# Substitutions in a nanobody designed against a DUF302 protein

The target was a DUF302 domain-containing protein from Campylobacterales.

Target sequence: MVYIEKSEKSVQEVVDKIQEIIPNYKFGVQHIHNIKETLISKGIDFKNECQVLDVCNPKVANEFLTTDMSLSSIMPCKISIYEEDGETLIAMNSLAQLVDDINPDLTDIAQTTQKTILEIIKEAI

Starting nanobody sequence: QLQLVETGGGLVKPGGSLRLSCVVSGFTSSNYAMAWVRQAPGKELEWVSSINPTDGFAYYEDSVKGRFTISTDNAKNTLYLQMSSLKPEDTAVYYCARSRYFRHVDGIDHWGQGTQVTVSS

The two are predicted to dock like this:
Amino acid sequence: MVYIEKSEKSVQEVVDKIQEIIPNYKFGVQHIHNIKETLISKGIDFKNECQVLDVCNPKVANEFLTTDMSLSSIMPCKISIYEEDGETLIAMNSLAQLVDDINPDLTDIAQTTQKTILEIIKEAI
Amino acid sequence: QLQLVETGGGLVKPGGSLRLSCVVSGFTSSNYAMAWVRQAPGKELEWVSSINPTDGFAYYEDSVKGRFTISTDNAKNTLYLQMSSLKPEDTAVYYCARSRYFRHVDGIDHWGQGTQVTVSS
């Protein structure tokens, strides 16, 4: 299940706003993947903006991983900001559902974490 | 064929409560939100609340937060909106909707016929 939001800002404006506000929530952006730039660098004429942010709260990550290392397969959380049909969209997979599928004992922590990330998105769009 | 049928609207006094129901029949996808939206007389359509039917996580428009509760009963394919502390400004036709987006009316691709809620002294 994917959460999708819309913004009147450009892709880059949303990316920049997330980076500005995310420390207030105890999260950080660990990496930014510029998919358009990567594909162009490999000779593919890709036209749509698409940036994927790897976001993490280290204390939350430690709690997940000390309980179940297999959760590293779905971490860090990814926020995708992309252009589609002239619109800026923001997508995130349901962390609560991904965690529930792997280790339901951690679903409550995942729901709380997901809520925080969705509030970051709400503030940035 | 996806069909959405709303019931439970009516006339209530300010401070009262209502529970809206939406029976969902036909194909649905876990990739969509289920939502309640409303249209007051002479106003544009307004998003009220959404729920992810898979993880149960719910969103609310700020003016209804703490007063309205969205929920599902997957065994009955039914979406609910429990409304409490109703105000005259909640008067509207309420629609059950399937939406691509969780906080916007722009993502709606299916609606019900609507049910009238009137909050009046």
């Amino acid at each position: 299940m994917v959460y999708i939001e819309k913004s009147e800002k450009s892709v880059q404006e949303v990316v920049d706003k997330i980076q500005e506000i995310i420390p207030n929530y105890k999260f950080g952006v660990q990496h930014i993947h510029n998919i358009k730039e990567t594909l162009i660098s490999k000779g593919i004429d890709f036209k749509n903006e698409c940036q994927v942010l790897d976001v993490c709260n280290p204390k939350v990550a430690n709690e997940f991983l000390t309980t179940d290392m297999s959760l590293s397969s779905i971490m860090p959380c990814k926020i995708s900001i992309y252009e589609e049909d002239g619109e800026t969209l923001i997508a995130m997979n349901s962390l609560a559902q991904l965690v529930d599928d792997i280790n339901p004992d951690l679903t409550d922590i995942a729901q709380t974490t997901q809520k925080t990330i969705l509030e970051i998105i709400k503030e940035a769009i | 064929q996806l069909q959405l049928v709303e019931t439970g609207g009516g006339l209530v006094k300010p401070g009262g409560s209502l529970r809206l129901s939406c029976v969902v029949s036909g194909f649905t996808s876990s990739n969509y939100a289920m939502a309640w939206v409303r249209q007051a007389p002479g106003k544009e359509l307004e998003w009220v609340s959404s729920i992810n039917p898979t993880d149960g996580f719910a969103y609310y428009e700020d003016s209804v937060k703490g007063r309205f509760t969205i929920s599902t009963d997957n065994a009955k394919n039914t979406l609910y909106l429990q409304m409490s502390s109703l105000k005259p400004e909640d008067t509207a036709v309420y629609y059950c909707a399937r939406s691509r987006y969780f906080r916007h009316v722009d993502g709606i691709d299916h609606w019900g016929q609507g049910t009238q809620v009137t909050v009046s002294s």

All structures and outcomes described here were computed predictions, untested by experiment.

## 1. D106P

In the starting nanobody, D106 in CDR3 formed a salt bridge with target K6. The substitution D106P gave a far poorer predicted binder, with no reliable binding pose. Proline removes the negative charge and restricts the backbone, and either change could have been responsible. The start remained the working design.

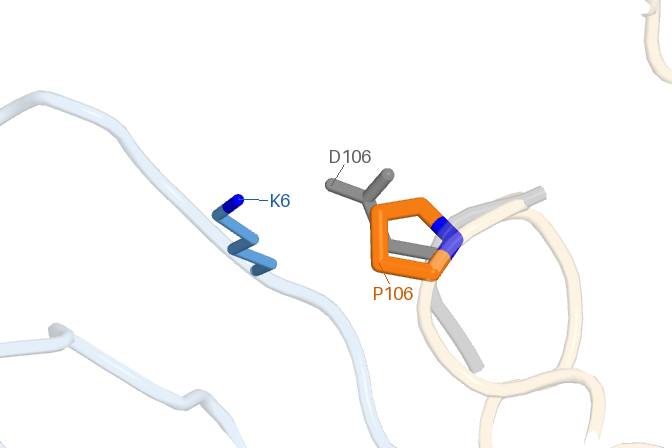
D106P is overlaid on the earlier pose beside target K6, with the old side chain gray, the new one orange and the target blue. The close-ups each come from a single predicted structure, whose polar contacts are dashed; the discussion ignores those that don't recur across predictions.

## 2. S30G and A33F

This variant changed two CDR1 residues, S30 and A33, that only grazed target M1. It was expected to be a much stronger binder and became the working design.

The new F33 packed against target M1 and Y3, while G30 made no lasting contact. Nearby, binder N31 gained packing with target M1 and V2 and a hydrogen bond to the V2 backbone. The phenyl ring plausibly covered surface beyond alanine's reach, although neither substitution was tried alone.

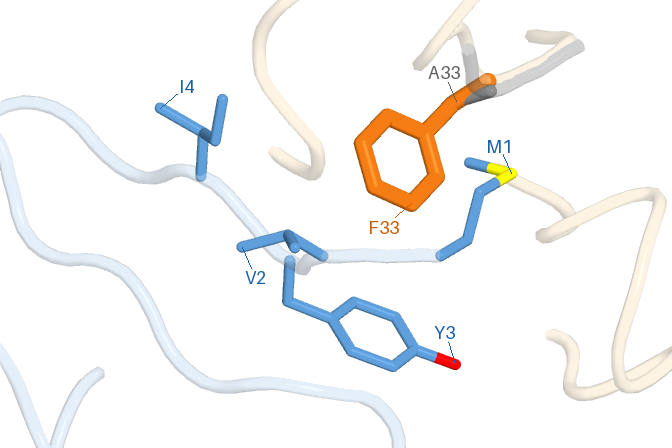
A33F is shown with target M1, V2, Y3 and I4.

## 3. F33Y, Y59L and D106W

Before these substitutions, binder F33 lay against target M1 and Y3, Y59 in CDR2 had no persistent partner, and D106 paired with target K6. The variant was a far poorer predicted binder and was discarded. It could not be placed confidently on the target. As in variant 1, losing the salt bridge may have contributed.

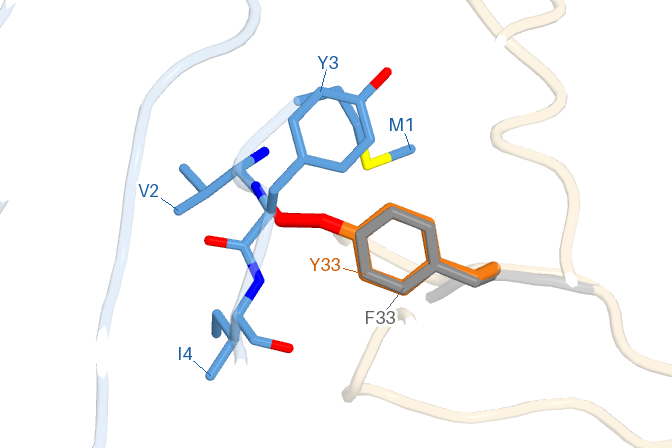
F33Y appears beside target M1, V2, Y3 and I4.

## 4. F33Y, T54P and D55T

Here F33Y accompanied two CDR2 substitutions. Binder T54, like F33, touched target M1, while D55 hydrogen-bonded to target Y3, S94 and Q114. The combination was expected to be a much weaker binder, and its pose was uncertain. Threonine probably could not reproduce the carboxylate's hydrogen bonds, but the proline or the added hydroxyl at position 33 could also have hurt.

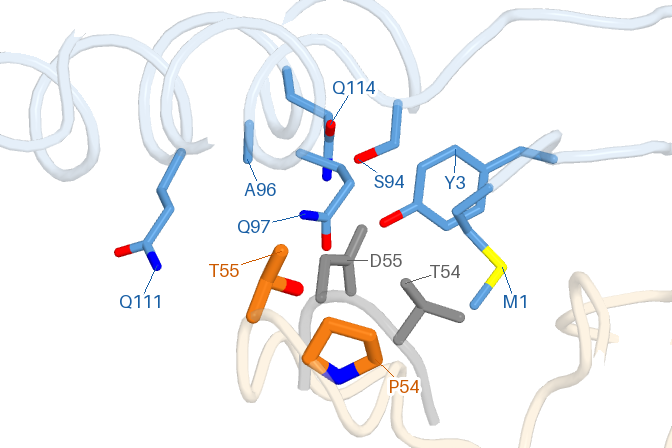
D55T and T54P are shown among target residues including M1, Y3, S94 and Q114.

## 5. Y32N and Y101D

Two binder tyrosines were replaced: Y32 in CDR1, which brushed target M1, and Y101 in CDR3, which rested on target strand residues I4, K6 and L89. A far poorer predicted binder resulted, without a dependable pose. Y101D seemed the likelier cause, because a short, charged side chain is ill suited to covering nonpolar surface.

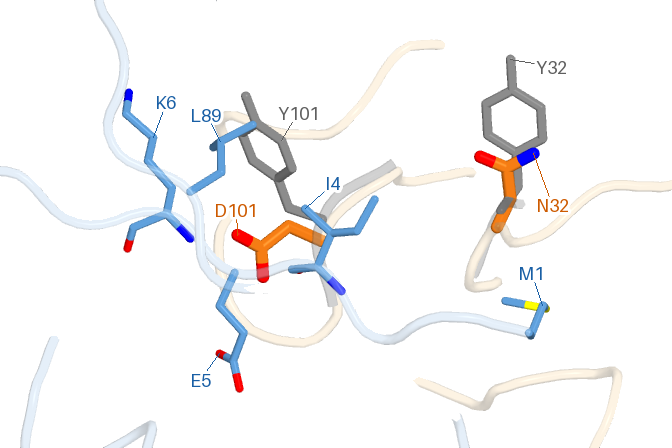
Y101D and Y32N are overlaid on the earlier pose with target M1, I4, E5, K6 and L89.

## 6. F33W, T54R and R103K

This variant enlarged binder F33 and T54, both in contact with target M1, and shortened R103 in CDR3. That arginine formed a salt bridge with target E5, hydrogen-bonded to the L118 backbone and lay against K122. The variant was expected to be a far weaker binder. No trustworthy pose emerged, so crowding near target M1 could not be distinguished from lost arginine contacts.

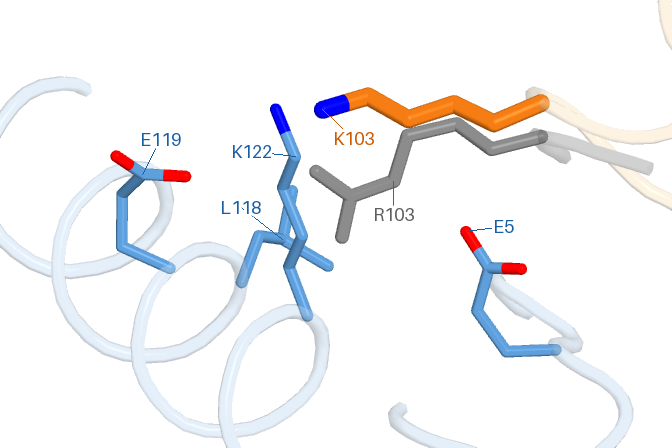
R103K is drawn with target E5, L118, E119 and K122.

## 7. N52M, T54L and Y101N

In CDR2, N52 packed against target M1 and Y3 and hydrogen-bonded to the latter. It was replaced along with binder T54, beside target M1, and Y101, on target I4, K6 and L89. This was a much poorer predicted binder, with no well-defined placement. Losing either the N52 hydrogen bond or the Y101 ring was a plausible cause.

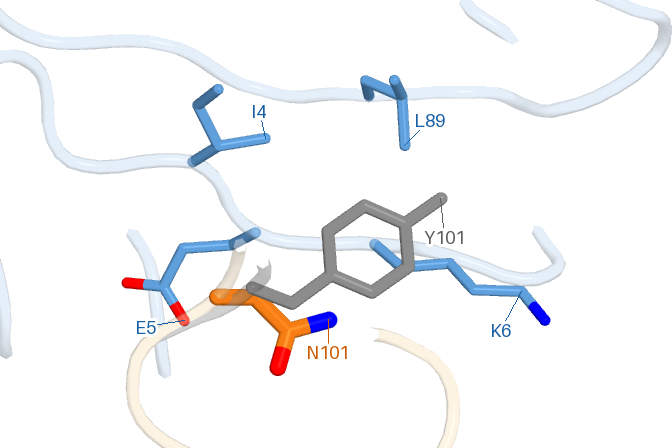
Y101N is overlaid on the earlier pose beside target I4, E5, K6 and L89.

## 8. R100K, F102L and D106W

All three substitutions fell in CDR3. Binder R100 and D106 formed salt bridges with target E84 and K6, respectively, while F102 lay on target Y3 and shared a backbone hydrogen bond with target I4. The variant was expected to be a much weaker binder and lacked a credible pose. It echoed the earlier replacements of D106, although the other substitutions may have added to the loss.

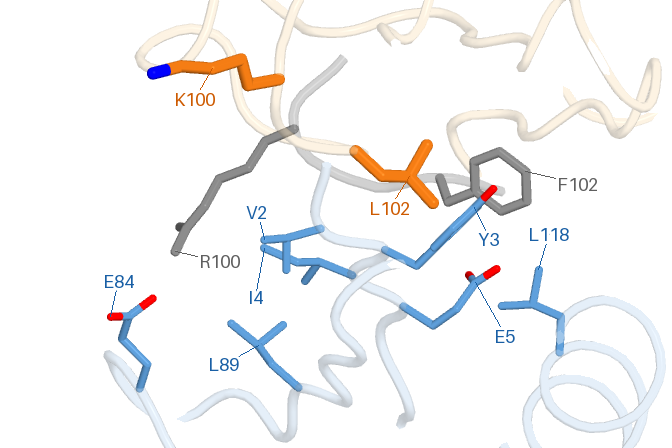
F102L and R100K are shown with target residues including Y3, I4 and E84.

## 9. F102M

Binder F102, with its ring against target Y3, was next replaced alone. The methionine variant was a poorer predicted binder, so variant 2 remained the working design.

M102 kept the backbone bond to target I4 and touched target Y3, E5 and L118. Binder Y59 gained contact with target Y3, while N31 lost its packing on target M1. A rigid aromatic ring may have suited this site better than a flexible chain, even one that reached more neighbours.

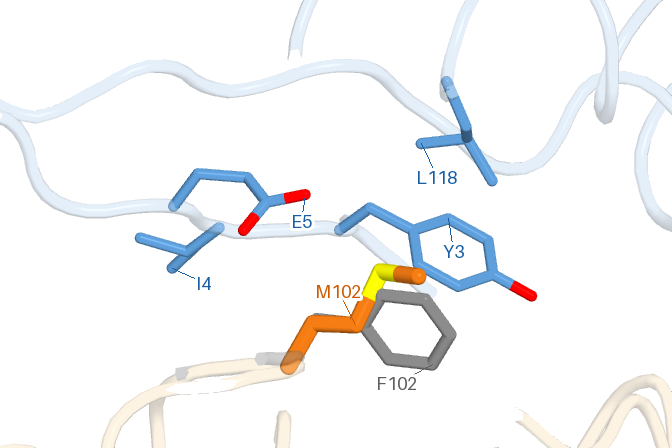
F102M appears with target Y3, I4, E5 and L118.

## 10. T54W and Y59L

These CDR2 substitutions replaced T54, which touched target M1, and Y59, which had no stable contact. The pair was expected to make a weaker binder and was not kept.

W54 lay against target A96, Q97 and D100, and L59 skimmed target E5. However, binder P53 lost contact with target M1, and D55 lost its hydrogen bonds to target Y3 and S94. The bulky indole may have shifted the loop, gaining packing at the expense of polar contacts.

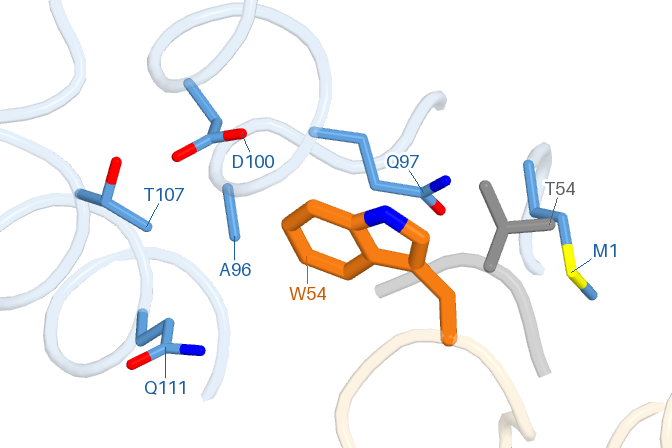
T54W is shown among target residues including M1, A96, Q97 and D100.

## 11. P53R, T54N and R103W

Binder P53 and T54 both rested on target M1, while R103 spanned target E5, L118 and K122. Replacing all three produced a better predicted binder, which became the working design.

W103 packed against target E5, the helix residues L118, I121 and K122, and nearby I125. The backbone of binder residues 102 to 104 hydrogen-bonded to target E5, which binder Y101 now touched too. N54 stayed on target M1, whereas R53 found no regular partner. The wider nonpolar contact may have outweighed the lost salt bridges, from R103 to target E5 and from framework D62 to target K122, although R103W was never isolated.

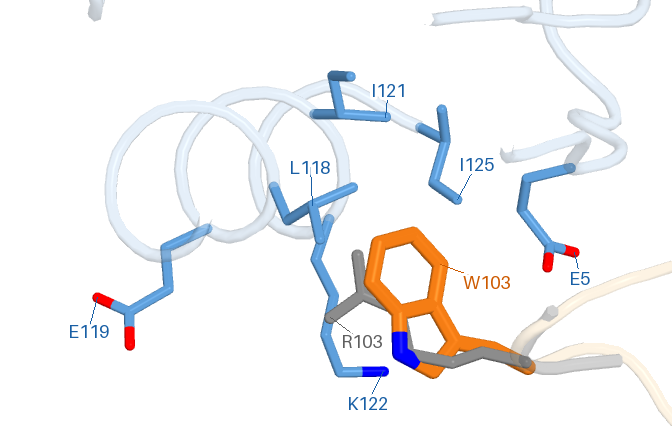
R103W is drawn beside target E5, L118, E119, I121, K122 and I125.

## 12. F57L and F102P

In CDR2, F57 nestled against target Y3, K115 and L118. Binder F102 also touched Y3, and its backbone bonded to target I4 and E5. With both replaced, the variant was expected to be a far weaker binder, and its pose was unresolved. Proline lacks an amide hydrogen and may have broken the backbone pairing, while both aromatic rings were also removed.

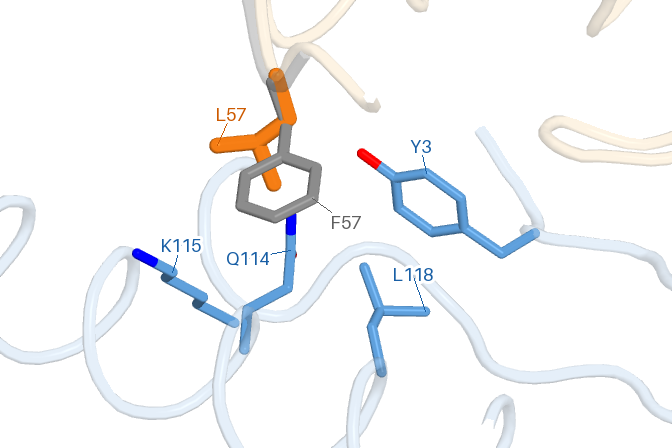
F57L is overlaid on the earlier pose with target Y3, Q114, K115 and L118.

## 13. Y59S

In the working design, binder Y59 now leaned on target E119 and K122. Serine in its place gave a better predicted binder, and the substitution was carried forward. S59 made only glancing contact with target K122, so the contacts did not explain the gain. Perhaps the large ring had fitted awkwardly beside these charged residues.

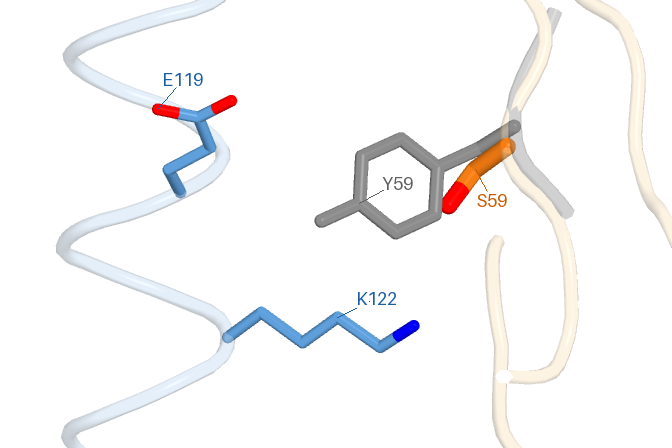
Y59S is shown beside target E119 and K122.

## 14. N54T, R100Y and Y101P

Binder N54 touched target M1, R100 paired with target E84, and Y101 covered target I4, E5, K6 and L89. Substituting them together gave a far poorer predicted binder with no convincing pose. Threonine had been tolerated at position 54 earlier, which pointed toward the CDR3 changes: a lost charge, a displaced ring and a constrained backbone.

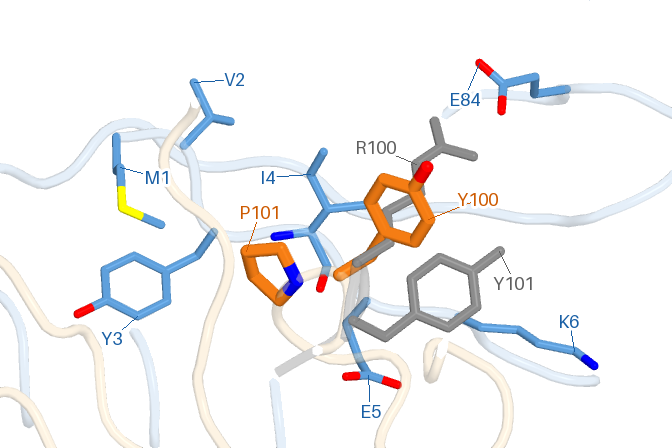
Y101P and R100Y are overlaid on the earlier pose with target residues including I4, E5, K6 and E84.

## 15. Y32N

Binder Y32, still in marginal contact with target M1, was this time replaced alone. The variant was an about equally good predicted binder, and the working design was retained. N32 likewise grazed target M1, and binder N31 regained packing there. This tolerance suggested that Y101D had caused the loss in variant 5, although the backgrounds differed.

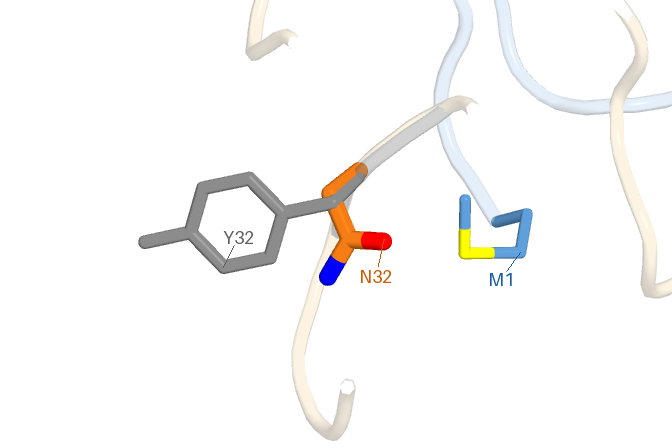
Y32N appears next to target M1.

## 16. N54G, S59Y and H104S

Binder N54 lay against target M1 and S59 brushed target K122. In CDR3, H104 packed against target K6 and bonded through its backbone to target E5. The triple variant was expected to be a weaker binder and was set aside.

S104 kept that backbone bond and added a side-chain bond to target E5, but lost the K6 packing. G54 only skimmed target M1 and Q97, and Y59 held no consistent contact. Reversing Y59S probably contributed, as may the reduced packing.

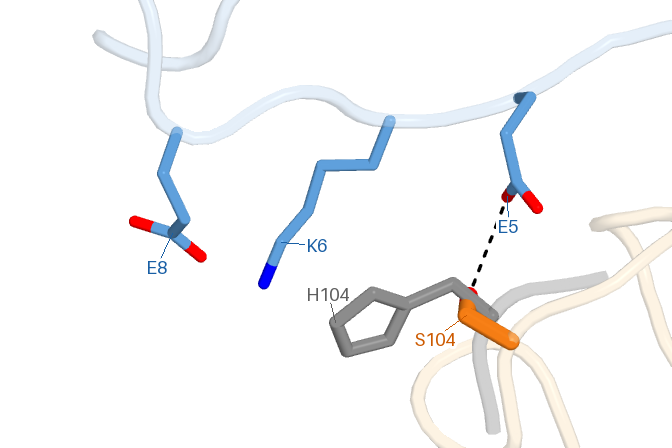
H104S is drawn with target E5, K6 and E8.

## The final design and what the predictions favored

Variant 13 was the best overall and a far better predicted binder than the start, with a confidently modelled interface. It carried S30G, A33F, P53R, T54N, Y59S and R103W.

Final sequence: QLQLVETGGGLVKPGGSLRLSCVVSGFTSGNYFMAWVRQAPGKELEWVSSINRNDGFASYEDSVKGRFTISTDNAKNTLYLQMSSLKPEDTAVYYCARSRYFWHVDGIDHWGQGTQVTVSS

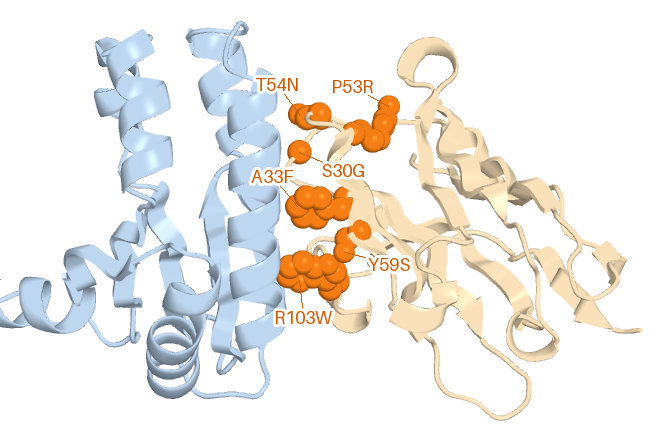
The final complex shows the target in pale blue and the binder in pale orange, with side chains that differ from the start as orange spheres.

The predictions favored aromatic side chains over the target's N-terminal segment and adjoining helix. Binder F33 covered target M1 and Y3, F57 and F102 also met Y3, Y101 covered target I4, K6 and L89, and W103 reached target L118, I121 and I125.

The favored polar contacts came from the CDR3 backbone, bonded to target I4 and E5, and from binder N52 and D55, both bonded to target Y3. Opposite charges paired binder R100 with target E84 and binder D106 with target K6. At the binder's margins, small serine was preferred to tyrosine at position 59, and position 32 tolerated asparagine.

The predictions argued most directly against D106P and F102M, each tried alone. Evidence from combined substitutions was less certain, but it favored keeping binder D55 and Y101, avoiding bulky residues at position 54, and leaving proline out of the CDR3 stretch that ran along the target strand.